# Shaping a nanobody against a Microcystis PIN domain

The target is a PIN domain-containing protein from Microcystis, and the sequence shown may be just one domain of it. The site spans helical surfaces and adjoining loops, mixing acidic, polar and hydrophobic side chains.

Target sequence: MTNTFICVDSSFIVRLTTVEPSVTMYSQLWQKWMTEENLVIAPTLLCYEVTNVFYRLKKAGQILETEAQTLLTEVLDLPIQFHGDHYLHYQAIEISQTLNLPATYDAHYLVLAQRFQANLYTSDKRLFNSVKSSLSWVHLVEV

The binder is a 113-residue nanobody whose three variable loops, CDR1, CDR2 and CDR3, sit on a supporting framework.

Starting sequence: DVQLVESGGGLVQPGGSLRLSCAASESTLYLLNIAWYRQGPGEQRELVAVISIFGRIRYADSVKGRFTISRDNAKNMVYLLMSNLRPEDTAVYYCNRLGGRPWGQGTQVTVSS

A model of the two together, with the target as the first chain:
Amino acid sequence: MTNTFICVDSSFIVRLTTVEPSVTMYSQLWQKWMTEENLVIAPTLLCYEVTNVFYRLKKAGQILETEAQTLLTEVLDLPIQFHGDHYLHYQAIEISQTLNLPATYDAHYLVLAQRFQANLYTSDKRLFNSVKSSLSWVHLVEV
Amino acid sequence: DVQLVESGGGLVQPGGSLRLSCAASESTLYLLNIAWYRQGPGEQRELVAVISIFGRIRYADSVKGRFTISRDNAKNMVYLLMSNLRPEDTAVYYCNRLGGRPWGQGTQVTVSS
Repeated sequence: MTNTFICVDSSFIVRLTTVEPSVTMYSQLWQKWMTEENLVIAPTLLCYEVTNVFYRLKKAGQILETEAQTLLTEVLDLPIQFHGDHYLHYQAIEISQTLNLPATYDAHYLVLAQRFQANLYTSDKRLFNSVKSSLSWVHLVEV
Repeated sequence: DVQLVESGGGLVQPGGSLRLSCAASESTLYLLNIAWYRQGPGEQRELVAVISIFGRIRYADSVKGRFTISRDNAKNMVYLLMSNLRPEDTAVYYCNRLGGRPWGQGTQVTVSS
């Protein structure tokens, strides 16, 4: 059994579940990881962020309430191992200071990925650009 | 863009059955969360059934036990089998990716004696 770890953030997961018209790339990566029996990890923060994204889309009239509920259920049913231990938060402050980040939210993904020696996949260009020269294991997934 | 086209609507008597089809213009339907919606006269569009990229299936309470969604990856098709139809199932039915816009032309289903 191969136990390669893959870390994902909320930007990737939102794209995976709401796909337009980058239609195949996020799903193809996910299916590849499942076929290769990779373990997908994320901080519990992901669930809070995704809940907020779907709520805001519904509030703005871009999706129906039932669509928002269904999309959230799809995310919560994904085989993602969530982490939210006490120590993660101290590590997030430390890496944020080292990398001079403007906030610590993204840092939780970075330190979790680092802990597991995982590649982190994101569609967040700001996150990628802020760390690309320092962290070679952070990957931007673009349309 | 992926373009989805509905077909298979028609007139049916109460208690009858009908199978709707959703065909994709591109070959990767299994990479999308696909939903069927319906909109009755003067009503808001409602989500009826969903099949996810992992094959998980969800139904609105109003159709559970009567409707069956399925995916045939070889034919690049999603189907909605509607059984034991009632007059209140009369609507235009649409398929799209979950949360997708714009909606297509749809296919009319009319249940009347």

Numbering runs sequentially along each chain rather than following an antibody scheme. All structures and binding outcomes here are computer predictions, not measurements. Each variant is compared with the parent sequence, the best design up to that point.

## Contacts across the three loops

The binder's Arg58, in CDR2, packs against target Thr73 and forms salt bridges with Glu74 and Asp77. What does Arg58Ile do?

Prediction: Affinity is lower. Isoleucine rests against target Thr70 but cannot pair with the acidic side chains. The lost charge is the likely cost, even though binder Arg56 picks up a salt bridge to target Asp77.

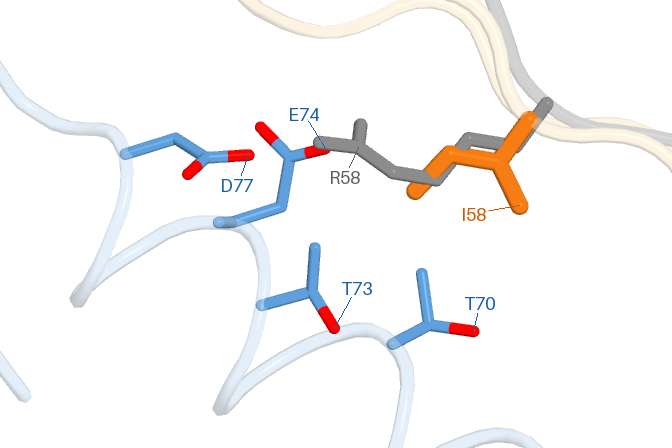
Arg58Ile beside target Thr70, Thr73, Glu74 and Asp77, with the old side chain gray, the new one orange and target residues blue. Only one of the repeated predictions is pictured each time, with dashes for its possible hydrogen bonds; a bond that most other predictions lack is treated as absent in the text.

In CDR1, binder Leu31 lies against target Thr24, Ser27 and Gln28. Binder Arg97, in CDR3, engages target Thr18, Val19 and Glu20, while binder Ile53 and Gly99 only graze the surface. How does Leu31Ile/Ile53Phe/Arg97His/Gly99Ser fare?

Prediction: The variant has lower affinity. Phe53 reaches target Trp30 and Gln31, but Ile31 keeps only target Ser27, His97 keeps only target Val19, and Ser99 makes little contact. The losses may outweigh the gain, though no single substitution can be blamed.

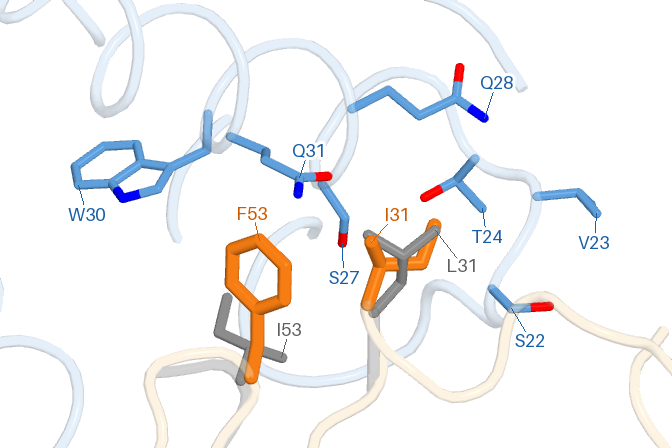
Leu31Ile and Ile53Phe near target Thr24, Ser27, Gln28, Trp30 and Gln31.

Binder Arg97 hydrogen-bonds to the backbone of target Thr18 and Val19 and forms a salt bridge with Glu20. What happens with Arg97Leu alone?

Prediction: Affinity is about the same, and the parent stays. Leucine trades those polar contacts for packing against target Pro21. This exposed loop may offer little net reward for them, since water competes for the same groups.

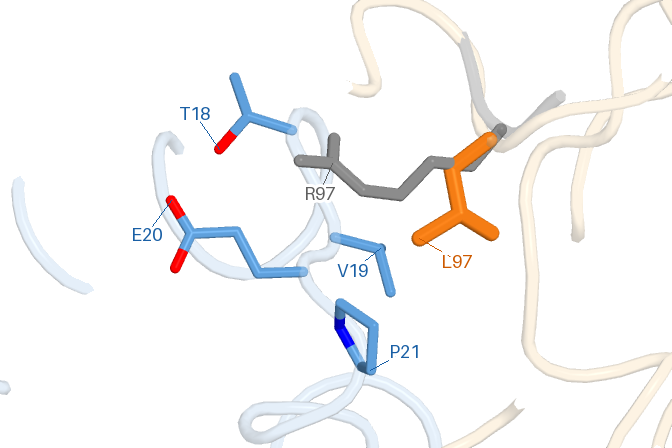
Arg97Leu beside target Thr18, Val19, Glu20 and Pro21.

Next to Leu31 and its target helix, binder Leu32 touches target Val19. Binder Leu98 sits against target Glu67, Thr70 and Leu71, with binder Gly99 alongside. What follows from Leu31Trp/Leu32Phe/Leu98Tyr/Gly99Ala?

Prediction: Affinity is far lower, and the model finds no reliable bound arrangement. Aromatic rings may crowd surfaces that accommodate leucine, but their effects cannot be separated.

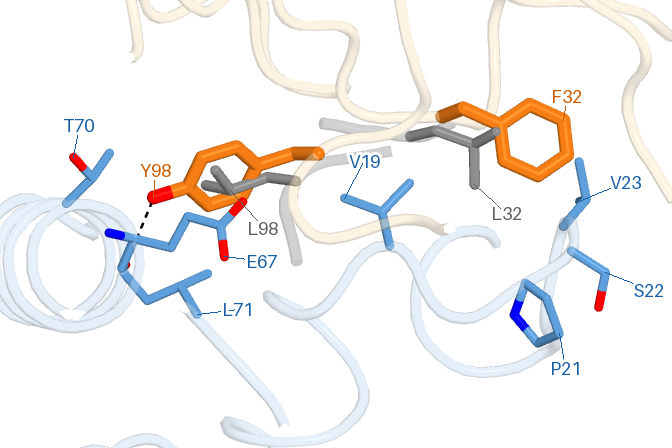
Leu98Tyr and Leu32Phe with target Val19, Pro21, Glu67, Thr70 and Leu71.

Binder Phe54, in CDR2, packs against target Trp30 and Leu78, beside the lightly engaged binder Ile53. Binder Leu32 and Leu98 contact target Val19 and the Thr70 helix, respectively. How does Leu32Met/Ile53Leu/Phe54Thr/Leu98Tyr compare?

Prediction: Affinity falls steeply, with no trustworthy placement of the binder. Leu98Tyr is shared with the previous variant, which makes it a suspect, but both also replace Leu32.

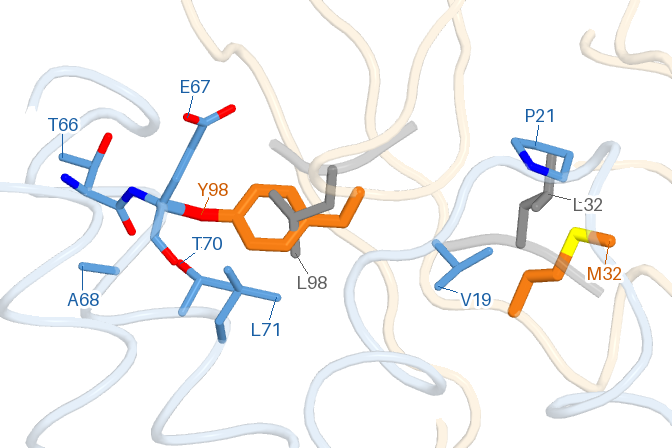
Leu98Tyr and Leu32Met near target Val19, Pro21, Glu67, Thr70 and Leu71.

## CDR2 and its CDR1 neighbors

Binder Ile53 only brushes target Leu16, Ser27 and Gln31. What is the effect of Ile53Gly?

Prediction: Affinity is lower. Glycine makes no lasting contact with the target. Even a loosely fitting side chain may help by covering hydrophobic surface, and glycine may also loosen the loop.

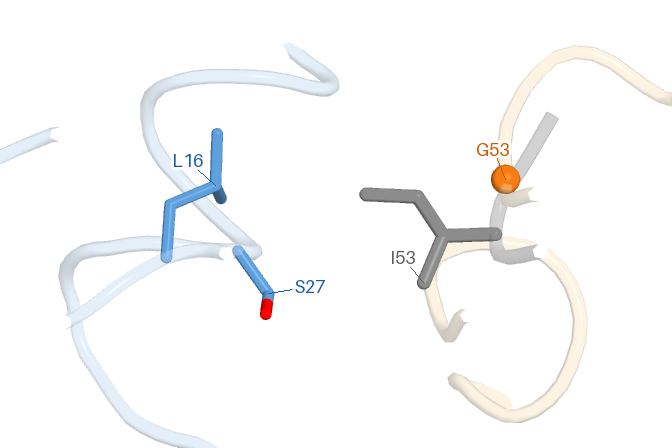
Ile53Gly near target Leu16 and Ser27.

Binder Glu26, in CDR1, has no consistent contact with the target. Does Glu26Val matter?

Prediction: Affinity is essentially unchanged, so the parent stays. Valine makes no consistent contact either, suggesting that this position lies outside the working interface.

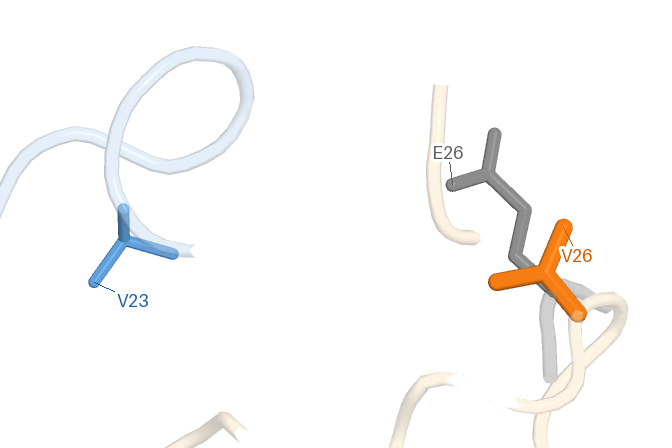
Glu26Val with target Val23.

Back in CDR2, binder Ile53 sits just within reach of target Leu16, Ser27 and Gln31. What does Ile53Met do?

Prediction: Affinity is higher, and this variant becomes the parent. Methionine packs against target Leu16. Its longer, flexible chain probably reaches a hydrophobic spot that branched isoleucine only skims.

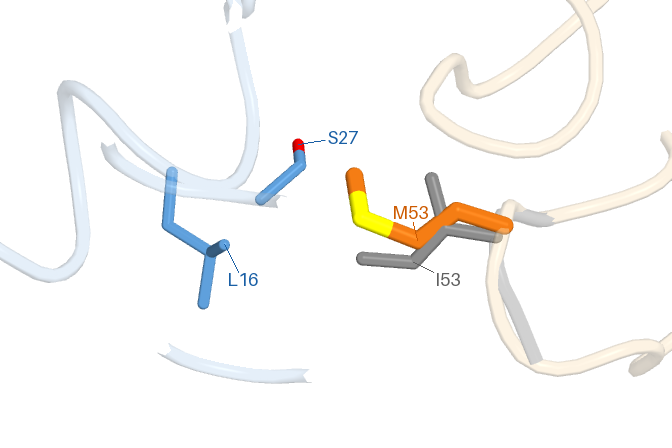
Ile53Met beside target Leu16 and Ser27.

The neighboring binder Ser52 lightly touches target Glu74. How does Ser52Val fare?

Prediction: Affinity comes out lower. Valine presses against target Glu74, and binder Leu31 loses its contact with target Gln28. A nonpolar group may shield the carboxylate from water without offering a hydrogen bond in return.

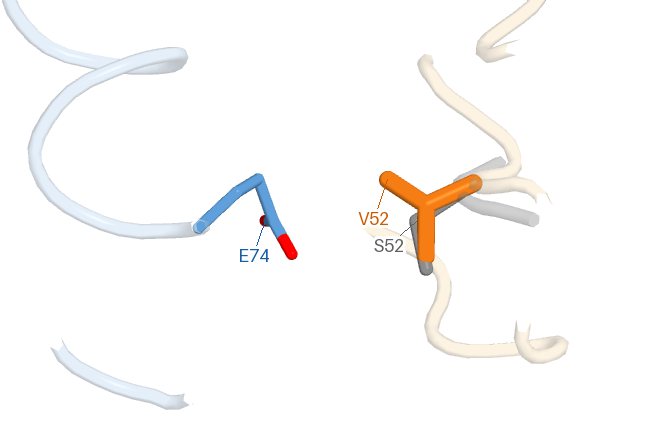
Ser52Val next to target Glu74.

Binder Thr28 skims target Pro21 and Thr24, while binder Leu31 spans target Thr24, Ser27, Gln28 and Gln31. Binder Arg58 pairs with target Glu74 and Asp77, and binder Leu98 packs on the same helix. What comes of Thr28Trp/Leu31Tyr/Arg58Ser/Leu98Met?

Prediction: Affinity is much lower. Trp28 meets target Gln28 and Met98 preserves leucine's contacts, but Tyr31 keeps only target Gln31 and Ser58 disengages. Lost packing and lost salt bridges could both contribute.

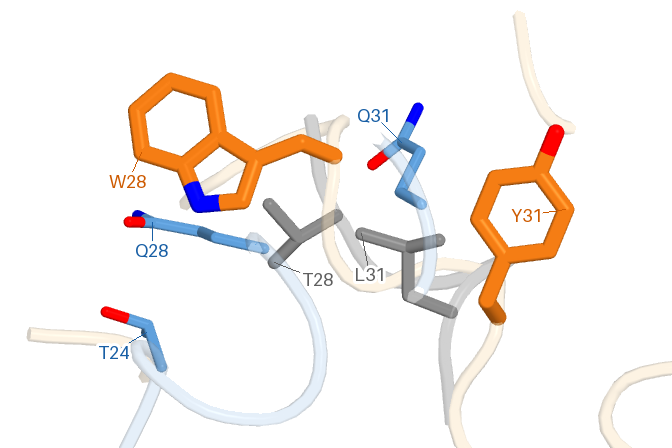
Leu31Tyr and Thr28Trp near target Thr24, Gln28 and Gln31, with the old binder laid onto the new pose.

Binder Phe54 rests its ring against target Trp30 and Leu78. What happens with Phe54Gly?

Prediction: Affinity barely moves, and the parent keeps phenylalanine. Glycine holds no steady contact with the target, so the contacts do not explain why removing the ring costs so little.

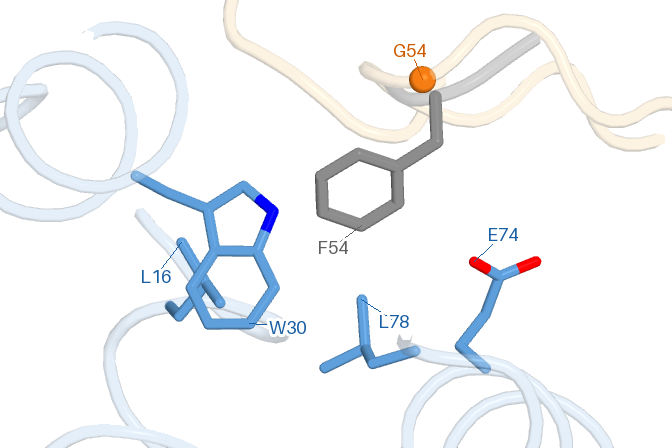
Phe54Gly with target Leu16, Trp30, Glu74 and Leu78.

## Around the target's acidic residues

In the current parent, the backbone of binder Gly99 hydrogen-bonds to target Glu67. What does Gly99Ala change?

Prediction: Affinity is higher, and alanine is carried forward. It packs against target Glu67 in place of the hydrogen bond, while binder Tyr37 gains target Leu64 and binder Met53 gains target Ser27. The methyl group may fill a small gap or steady CDR3.

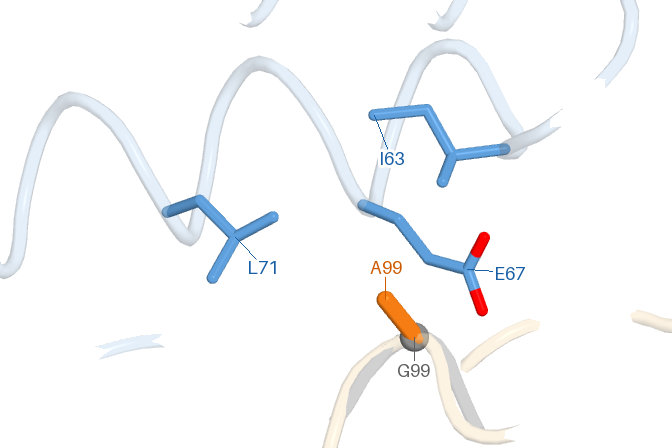
Gly99Ala beside target Ile63, Glu67 and Leu71.

Binder Ile57, between the CDR2 arginines, makes no sustained contact with the target. Does Ile57Thr have an effect?

Prediction: Affinity is lower. Threonine does not engage the target either, so direct contacts offer no explanation. Isoleucine may help support the loop's shape.

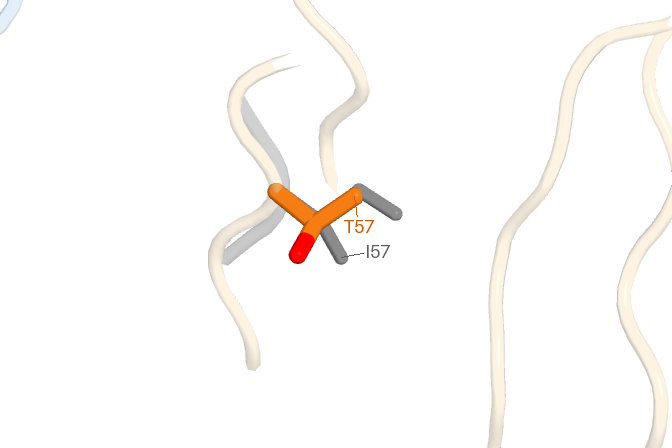
Ile57Thr, with no target residue close enough to be drawn.

Binder Arg56 now forms a salt bridge with target Glu74 and lies against Asp77. How does Arg56Lys compare?

Prediction: The substitution gives lower affinity. Lysine pairs with target Asp77 instead of Glu74, and binder Tyr37 loses target Leu64. In this parent, arginine's longer reach may suit the acidic patch better.

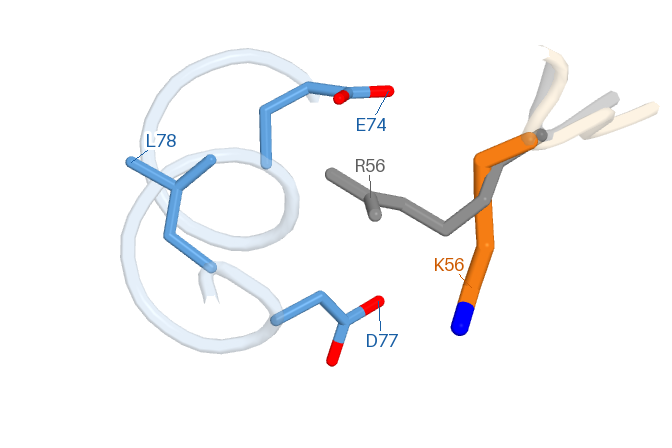
Arg56Lys near target Glu74, Asp77 and Leu78.

Binder Arg97 still hydrogen-bonds to the backbone of target Thr18, packs against Val19 and pairs with Glu20. What does Arg97Ser do?

Prediction: Affinity is about level, and the parent stays. Serine only grazes target Val19, Glu20 and Pro21. As with leucine, the result suggests that arginine's contacts here are dispensable.

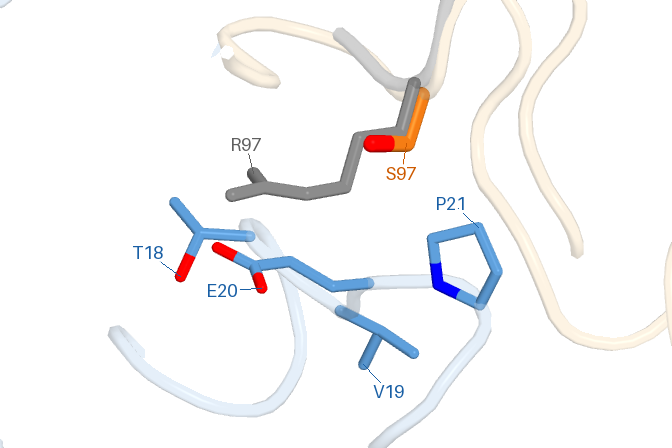
Arg97Ser beside target Thr18, Val19, Glu20 and Pro21.

Binder Thr28 now packs against target Thr24, while binder Leu29 has no regular target partner. Binder Arg56 and Arg97 pair with target Glu74 and Glu20, respectively. What results from Thr28Val/Leu29Ile/Arg56Lys/Arg97Ser?

Prediction: Affinity is higher, and all four substitutions enter the parent. Val28 keeps target Thr24, Lys56 pairs with target Asp77, and Ile29 and Ser97 make little or no contact. Binder Arg58 loses its salt bridges, but the framework's Val2 and Leu4 now meet target Ser22 and Pro21, respectively.

Neither Arg56Lys nor Arg97Ser helps alone. The combination may let the binder's N-terminal strand settle against the target loop, though no one substitution can take the credit.

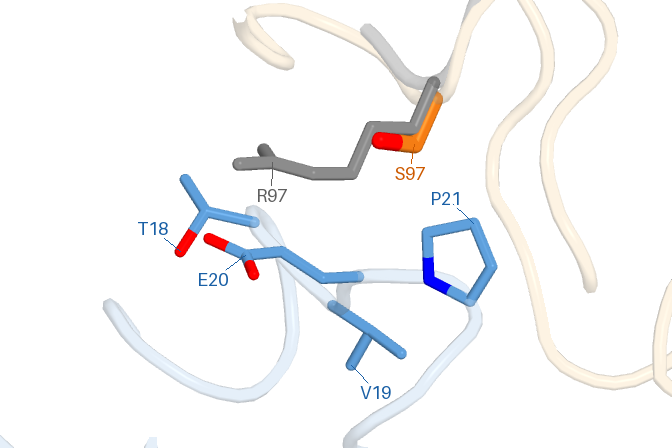
Arg97Ser in the combined variant, with target Thr18, Val19, Glu20 and Pro21.

Binder Leu31 still packs along target Thr24, Ser27 and Gln28, and binder Arg101 forms a salt bridge with target Glu67. Binder Ser52 brushes target Glu74, as binder Arg58 does target Thr70 and Thr73. How does Leu31Tyr/Ser52Tyr/Arg58Lys/Arg101Lys fare?

Prediction: Affinity is far lower, and no dependable complex emerges. The lysines preserve charge, so crowding by the tyrosines is a plausible but unisolated cause.

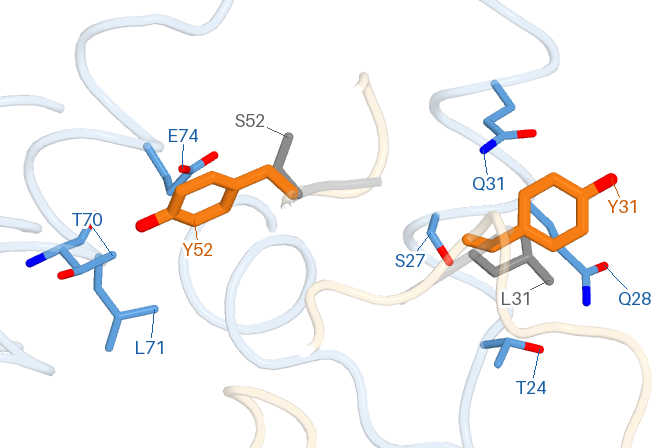
Leu31Tyr and Ser52Tyr near target Thr24, Ser27, Gln28, Gln31 and Glu74, with the variant laid onto the earlier design's pose.

Binder Lys56 packs against target Asp77 and forms a salt bridge with it. What does the reversal Lys56Arg do?

Prediction: Affinity shows no clear change, so lysine stays. Arginine pairs with both target Glu74 and Asp77, yet brings no evident benefit. Its earlier advantage seems to depend on the surrounding sequence.

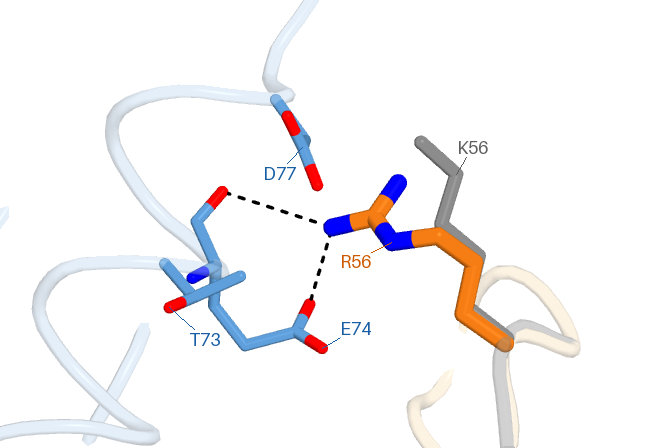
Lys56Arg beside target Thr73, Glu74 and Asp77.

## The whole interface

The best design carries Thr28Val/Leu29Ile/Ile53Met/Arg56Lys/Arg97Ser/Gly99Ala. Its predicted affinity is far higher than that of the starting nanobody, and its interface is modelled with confidence.

Final sequence: DVQLVESGGGLVQPGGSLRLSCAASESVIYLLNIAWYRQGPGEQRELVAVISMFGKIRYADSVKGRFTISRDNAKNMVYLLMSNLRPEDTAVYYCNSLAGRPWGQGTQVTVSS

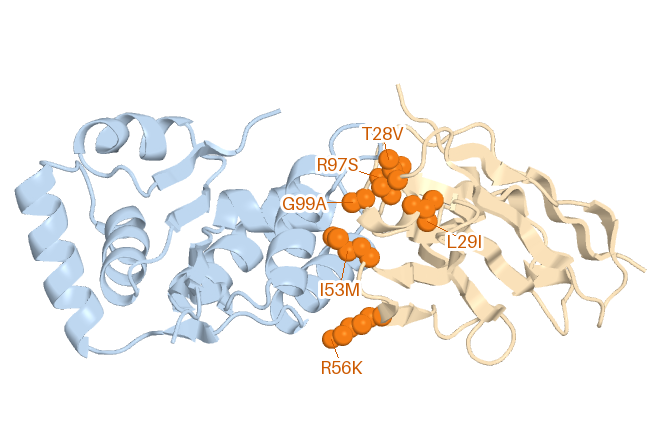
The final complex, with the target pale blue, the binder pale orange and side chains that differ from the start shown as orange spheres.

The predictions favor moderately sized nonpolar side chains that fit the target's surface. The clearest individual gains come from binder Met53, reaching target Leu16, and a small alanine at binder position 99. Binder Leu31 against the target's Ser27 helix, Leu32 against target Val19, and Leu98 against target Thr70 and Leu71 persist throughout, although none is tested alone. Binder Val2 and Leu4 extend the interface to target Pro21 and Ser22.

The favored design also meets acidic residues with polar partners. Lysine or arginine at binder position 56 pairs with target Asp77, while binder Arg101 and Tyr37 engage target Glu67. Binder Arg58 matters in the starting design but later gives up its salt bridges. Binder positions 26, 54 and 97 tolerate the single substitutions tried.

The predictions disfavor glycine at binder position 53, valine at 52 and threonine at 57. They also argue against combinations that put aromatic rings at binder positions 31, 32 or 98, where every such variant has far lower predicted affinity.